Binder variants against the KCTD7 BTB domain

The target is the BTB domain of human BTB/POZ domain-containing protein KCTD7.

Target sequence: EVVPLNIGGAHFTTRLSTLRCYEDTMLAAMFSGRHYIPTDSEGRYFIDRDGTHFGDVLNFLRSGDLPPRERVRAVYKEAQYYAIGPLLEQLENMQPLKG

Starting minibinder sequence: PPLLTKEEAREVVKKVLGKDISEEQIIGADLVSQSDDPEDPVRFPYLIQFYDDSEGSVDEKGRSRVIRIFFFADANGEIIYVFTNTFYVPREDQ

The two are predicted to dock like this:
Amino acid sequence: EVVPLNIGGAHFTTRLSTLRCYEDTMLAAMFSGRHYIPTDSEGRYFIDRDGTHFGDVLNFLRSGDLPPRERVRAVYKEAQYYAIGPLLEQLENMQPLKG
Amino acid sequence: PPLLTKEEAREVVKKVLGKDISEEQIIGADLVSQSDDPEDPVRFPYLIQFYDDSEGSVDEKGRSRVIRIFFFADANGEIIYVFTNTFYVPREDQ
């Protein structure tokens, strides 16, 4: 199933299975099929967050790809918001977060 | 769109987790989504995040424990779905 998304005005399209691949995330809860999620006027599911780095989040969910160093902090903030524990762990082992 | 006040967030935390927290522990208490159609009967999902100050709240790397509550409420104000997670993060107010 293909899911159209609007993350703060940034548009994305992905598979439902991508959004749900880790069970203990906010995305999996939102797209569980048990709840109505608001849509914009074009029918895209809306999340009121900055979407600039959501593509990096999706790429992690799709294939485990990690962002380049210069985007690590920004992606980490979004990974916290969406409760993506596996992504948080990987980013914490990367500069600049590893320290 | 309605946002939770810090007092309302504290009441949800007490109701869901049995914890009494201070307003200083609250990182955020925000609406996750809303429809731009004012006639859409949307139940608003909410996210509350707070620093947990119980024992063990700081790990060996100096990171603080954060508890998150993602929930929906029905028209009567009853919580109908709750998702919670716990993470350890560097303590920053951003």

All structures and binding outcomes described here are computed predictions, and none comes from an experiment.

The first variant, p.Pro90Leu, is predicted to strengthen binding greatly. In the starting design, this loop proline rests against target Tyr76. Leucine keeps that contact, reaches target Glu92 and Leu97 as well, and forms a hydrogen bond from its backbone to Tyr76. Binder Val89 also settles against that tyrosine. Replacing proline frees a backbone amide and supplies a longer nonpolar side chain, and either could underlie the gain. This variant becomes the current lead.

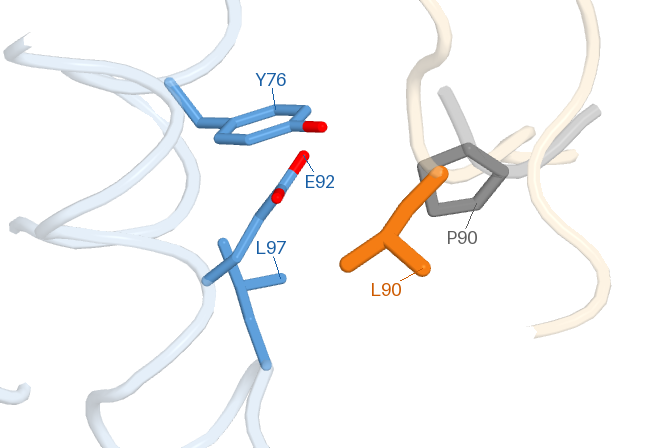
The p.Pro90Leu swap, with the old side chain in gray, the new one in orange, and target Tyr76, Glu92 and Leu97 in blue. The close-ups each come from a single predicted structure, whose polar contacts are dashed; only those that persist from model to model count as bonds in the text.

Next, p.Asp36Asn is predicted to be tolerated, with no real change from the current lead. The binder's loop aspartate hydrogen-bonds to the backbone of target Ser41, whereas asparagine finds no lasting partner. That bond apparently contributes little, and the swap is not kept.

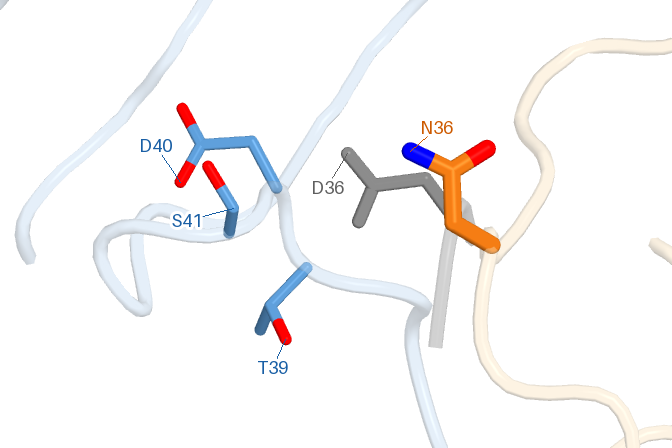
The p.Asp36Asn swap beside target Thr39, Asp40 and Ser41.

The pair p.Gln49Asn and p.Phe87Thr is slightly disfavored by the calculation. Binder Gln49, on strand 2, only grazes target Gln80 and Tyr81, and the shorter asparagine loses even that. On strand 4, binder Phe87 lies against target Ala83 and Leu88, while threonine retains only Leu88. Binder Asp40 and Pro41 also let go of target Tyr36. The shorter side chains may cover the target less well, though their effects cannot be separated. The current lead stands.

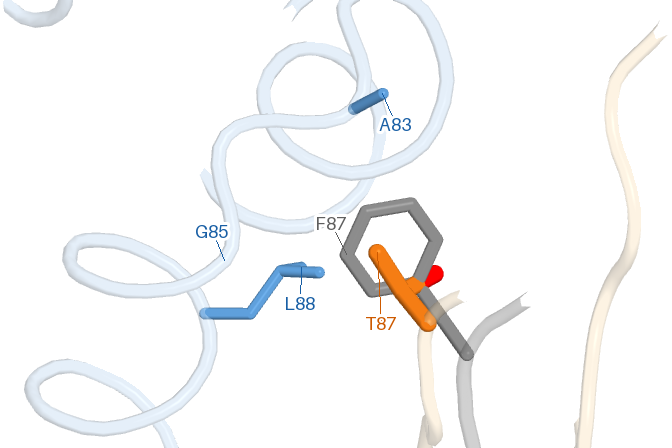
The p.Phe87Thr swap with target Ala83, Gly85 and Leu88.

With p.Val32Gln, affinity is expected to fall sharply. Binder Val32, on strand 1, sits against target Met30 and shares a backbone-to-backbone hydrogen bond with target Asp48. The variant yields no reliable bound arrangement, so its contacts cannot be read. A plausible inference is that a polar amide is costly to bury among the nonpolar side chains here and disturbs the backbone pairing. Valine stays.

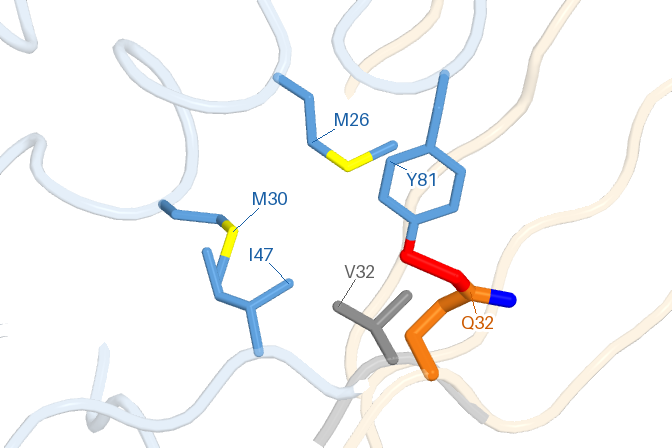
The p.Val32Gln swap among target Met26, Met30, Ile47 and Tyr81.

Combining p.Pro45Ile with p.Phe87Thr is predicted to be severely damaging. In the current lead, Pro45 on strand 2 meets target Pro38, and Phe87 covers target Ala83 and Leu88. The calculation cannot place this variant on the target with confidence, so there are no new contacts to explain the loss or to assign it to either swap. The variant is set aside.

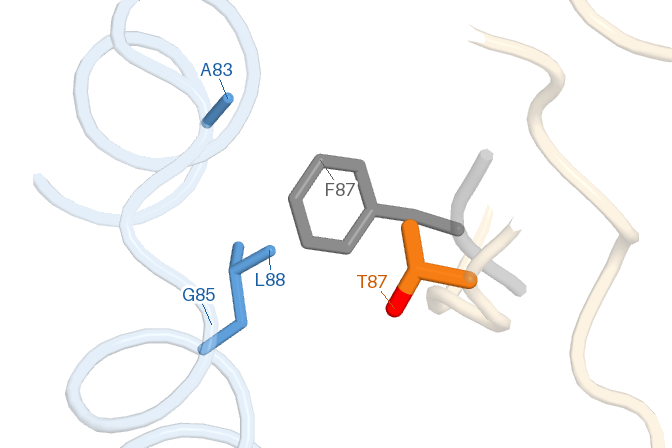
The p.Phe87Thr swap, made here alongside p.Pro45Ile, near target Ala83, Gly85 and Leu88.

Two strand 4 swaps, p.Asn85Ser and p.Tyr88Trp, are together predicted to weaken binding. Binder Asn85 hydrogen-bonds to the backbone of target Asp24, while the shorter serine gives this up and merely brushes target Ala83. Binder Tyr88 has only marginal contact with target Glu92, and tryptophan gains a hydrogen bond through its backbone to target Tyr76. Nearby, binder Phe83 loses target Ala29. The lost hold around Asp24 and Ala29 may outweigh the new bond, and the pair is not adopted.

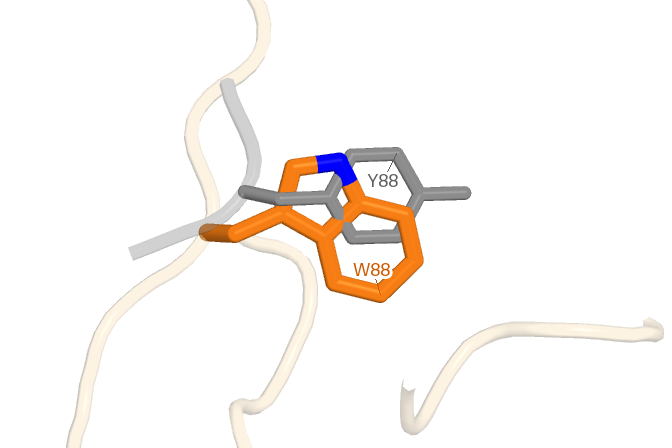
The p.Tyr88Trp swap, with no target residue near enough to be drawn.

On its own, p.Tyr88Arg is expected to reduce affinity. Like the tyrosine, arginine stays at the fringe, skimming target Tyr76, Leu88 and Glu92. The losses lie elsewhere: binder Arg68 and Asn85 lose their hydrogen bonds to the backbones of target Gln80 and Asp24, respectively, and binder Leu90 no longer rests on target Tyr76. The cost therefore seems indirect, perhaps a shift in how the sheet is seated. The current lead is unchanged.

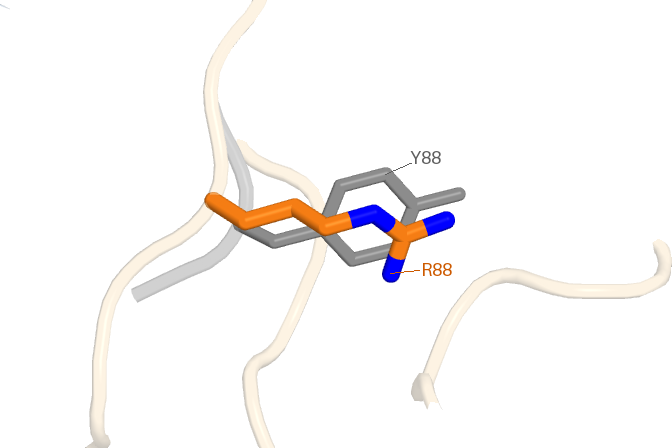
The p.Tyr88Arg swap, with no target residue within drawing distance.

The variant carrying p.Arg68Asn and p.Phe87Thr is favored by the calculation. Binder Arg68, on strand 3, hydrogen-bonds to the backbones of target Gln80 and Tyr81 and touches target Ala83. Asparagine keeps only the Ala83 contact, but binder Gln49 takes over those backbone bonds, and binder Asp30 gains a hydrogen bond to target Tyr81. Binder Thr87 holds both target Ala83 and Leu88, as phenylalanine did, although binder Asp40 and Pro41 release target Tyr36.

Removing the long arginine may make room for Gln49 to reach the target backbone. Both earlier variants with Thr87 retained Arg68 and fared worse, which suggests that the threonine's surroundings matter, but neither swap is tested alone. Both pass into the new current lead.

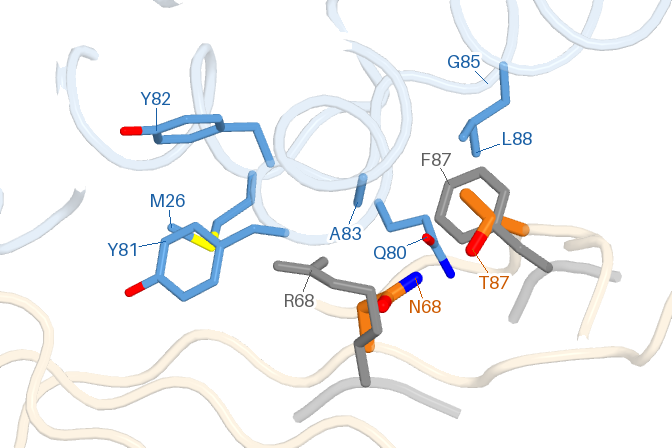
The p.Arg68Asn and p.Phe87Thr swaps with target Met26, Gln80, Tyr81, Tyr82, Ala83, Gly85 and Leu88.

Introducing p.Tyr81Asp leaves predicted binding about the same. The binder's Tyr81, on strand 4, leans on target His35. Aspartate preserves that contact and adds a hydrogen bond to it, along with a salt bridge to target Arg34. Charged groups must shed water to pair up, which may cancel the benefit of the new bonds. The tyrosine is retained.

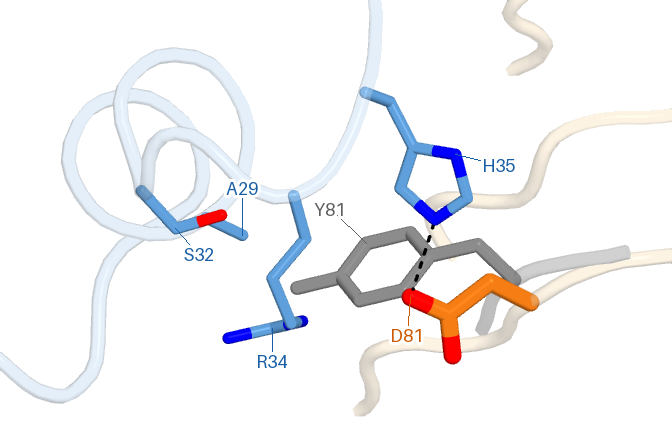
The binder's p.Tyr81Asp swap near target Ala29, Ser32, Arg34 and His35.

Together, p.Pro45Ile and p.Tyr88Trp are predicted to be slightly advantageous. Binder Pro45 touches target Ile37 and Pro38 in the current lead, and isoleucine keeps only Pro38. Binder Trp88 remains as peripheral as the tyrosine it replaces. Elsewhere, binder Val32 trades target Met30 for Ile47, binder Asp40 regains contact with target Tyr36, and binder Tyr81 hydrogen-bonds to target Arg34, while binder Asp30 loses its bond to target Tyr81.

These exchanges offer no clear cause for the small gain. Notably, Ile45 and Thr87 now coexist despite their earlier severe result, so their effect appears to depend on the rest of the binder, which now includes Asn68 and Trp88. This variant becomes the current lead.

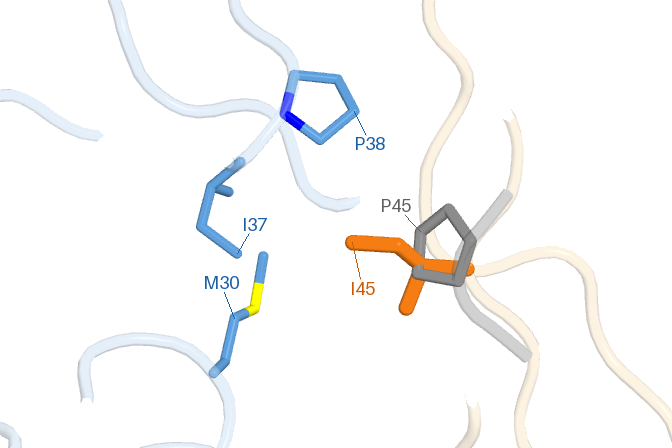
The p.Pro45Ile swap beside target Met30, Ile37 and Pro38.

The calculation is indifferent to p.Gln34Glu combined with p.Thr87Ile. On strand 1, binder position 34 makes only glancing contact with target Pro38, and as glutamate with Phe46 too. Binder Ile87 adds target Gln80 to the threonine's Ala83 and Leu88 contacts, and binder Asp93 forms a salt bridge with target Arg73. However, binder Gln49 loses its bond to the backbone of target Tyr81, and binder Asn68 leaves target Ala83. Gains and losses may balance, and neither swap is kept.

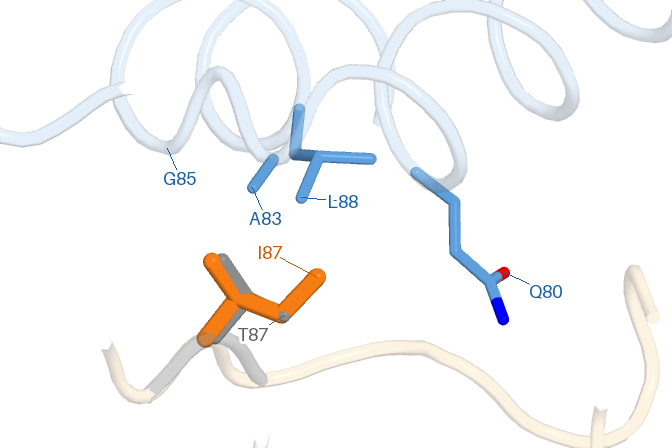
The p.Thr87Ile swap with target Gln80, Ala83, Gly85 and Leu88.

A variant with p.Glu39Lys and p.Tyr81Asp is predicted to be tolerated, without advantage. Binder loop position 39 has no persistent target contact with either charge. Binder Asp81 again engages target Arg34 and His35, but the current lead's tyrosine already reaches both. Binder Phe72 and Phe83 meanwhile lose target Ile37 and Met26, respectively. The salt bridge again brings no evident net benefit, and the current lead holds.

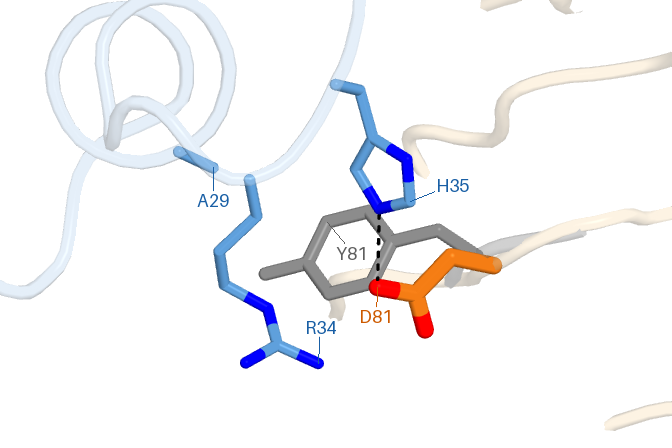
The binder's p.Tyr81Asp swap with target Ala29, Arg34 and His35.

For p.Val32Met, expected affinity is essentially unchanged. Valine contacts target Met26 and Ile47, whereas methionine lies against target Ile47, Tyr81 and Tyr82. The backbone hydrogen bond with target Asp48 survives. Since methionine is accommodated and the similarly sized glutamine was not, nonpolar character seems to matter more than size here, although the two were tried in different leads. Valine is carried forward.

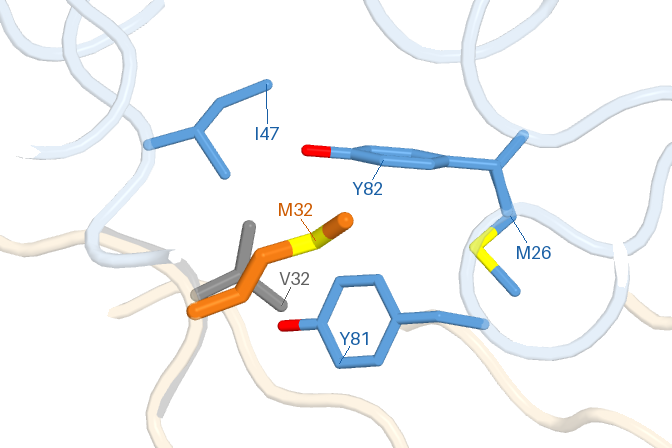
The p.Val32Met swap among target Met26, Ile47, Tyr81 and Tyr82.

The swaps p.Thr84Leu and p.Glu92Trp are jointly predicted to be neutral. Binder position 84, on strand 4, hardly reaches target Asp24 as either residue. The binder's loop Glu92 has no stable partner, while tryptophan lies across target Arg73, Tyr76 and Lys77. Binder Val89 loses target Leu88, and binder Ser33 loses target Pro38, possibly offsetting the added surface. The pair is not taken up.

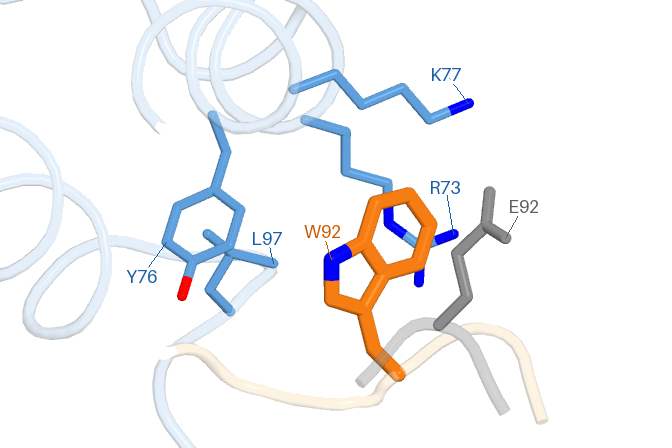
The binder's p.Glu92Trp swap near target Arg73, Tyr76, Lys77 and Leu97.

Pairing p.Ile45Tyr with p.Phe70Leu is neither favored nor disfavored by the calculation. Binder Tyr45 keeps target Pro38, adds Ile37, and hydrogen-bonds to the backbone of target Tyr36. On strand 3, binder Leu70 covers target Met26, Ala29 and Met30 just as phenylalanine does, suggesting that an aromatic ring is not essential there. Binder Val32 gains target Met30 but loses Met26 and Ile47. The packing seems to be redistributed without net gain, and the current lead remains.

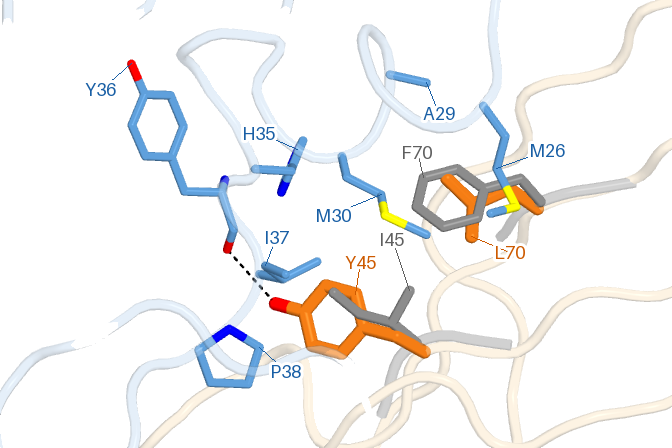
The p.Phe70Leu and p.Ile45Tyr swaps with target Met26, Ala29, Met30, His35, Tyr36, Ile37 and Pro38.

The best design overall carries p.Pro45Ile, p.Arg68Asn, p.Phe87Thr, p.Tyr88Trp and p.Pro90Leu. It is predicted to bind far better than the starting design, and its interface is modelled with confidence.

Final sequence: PPLLTKEEAREVVKKVLGKDISEEQIIGADLVSQSDDPEDPVRFIYLIQFYDDSEGSVDEKGRSRVINIFFFADANGEIIYVFTNTTWVLREDQ

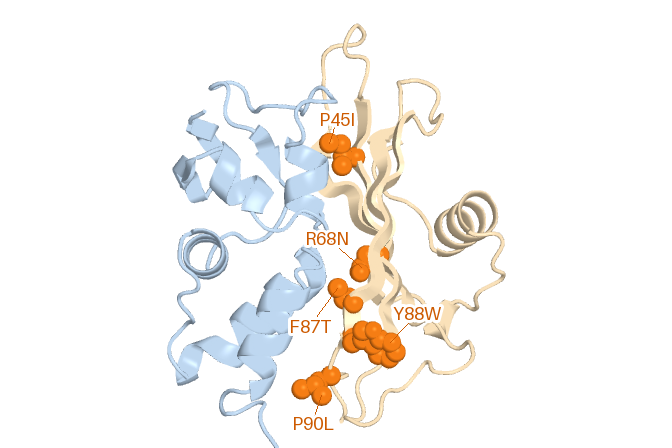
The whole final complex, with the target in pale blue, the binder in pale orange, and side chains that differ from the start as orange spheres.

Against this target, the predictions favor a binder sheet that combines nonpolar packing with hydrogen bonds to the target backbone. Binder position 32 suits a nonpolar residue, valine or methionine, beside target Ile47, with its backbone paired to target Asp48. Binder Phe70 and Phe83 cover the patch around target Met26 and Ala29, with leucine at 70 tolerated in the one pairing tried. The clearest single gain comes from leucine in place of proline at binder position 90, against target Tyr76.

Among polar contacts, the predictions favor binder Gln49 bonding to the backbones of target Gln80 and Tyr81, an arrangement that appears with the compact pair Asn68 and Thr87. They also favor keeping binder Asn85 bonded to the backbone of target Asp24. Binder Ile45 and Trp88 help only slightly, as a pair, and each also occurs in a disfavored variant, so they need judging in context.

The calculations argue against glutamine at binder position 32, arginine at 88, and Ile45 with Thr87 while Arg68 and Tyr88 remain. Shortening binder Gln49 or Asn85 is suspect too, though each was tried only alongside another swap. Extra salt bridges or aromatic surface at the rim bring no predicted gain in the variants tried.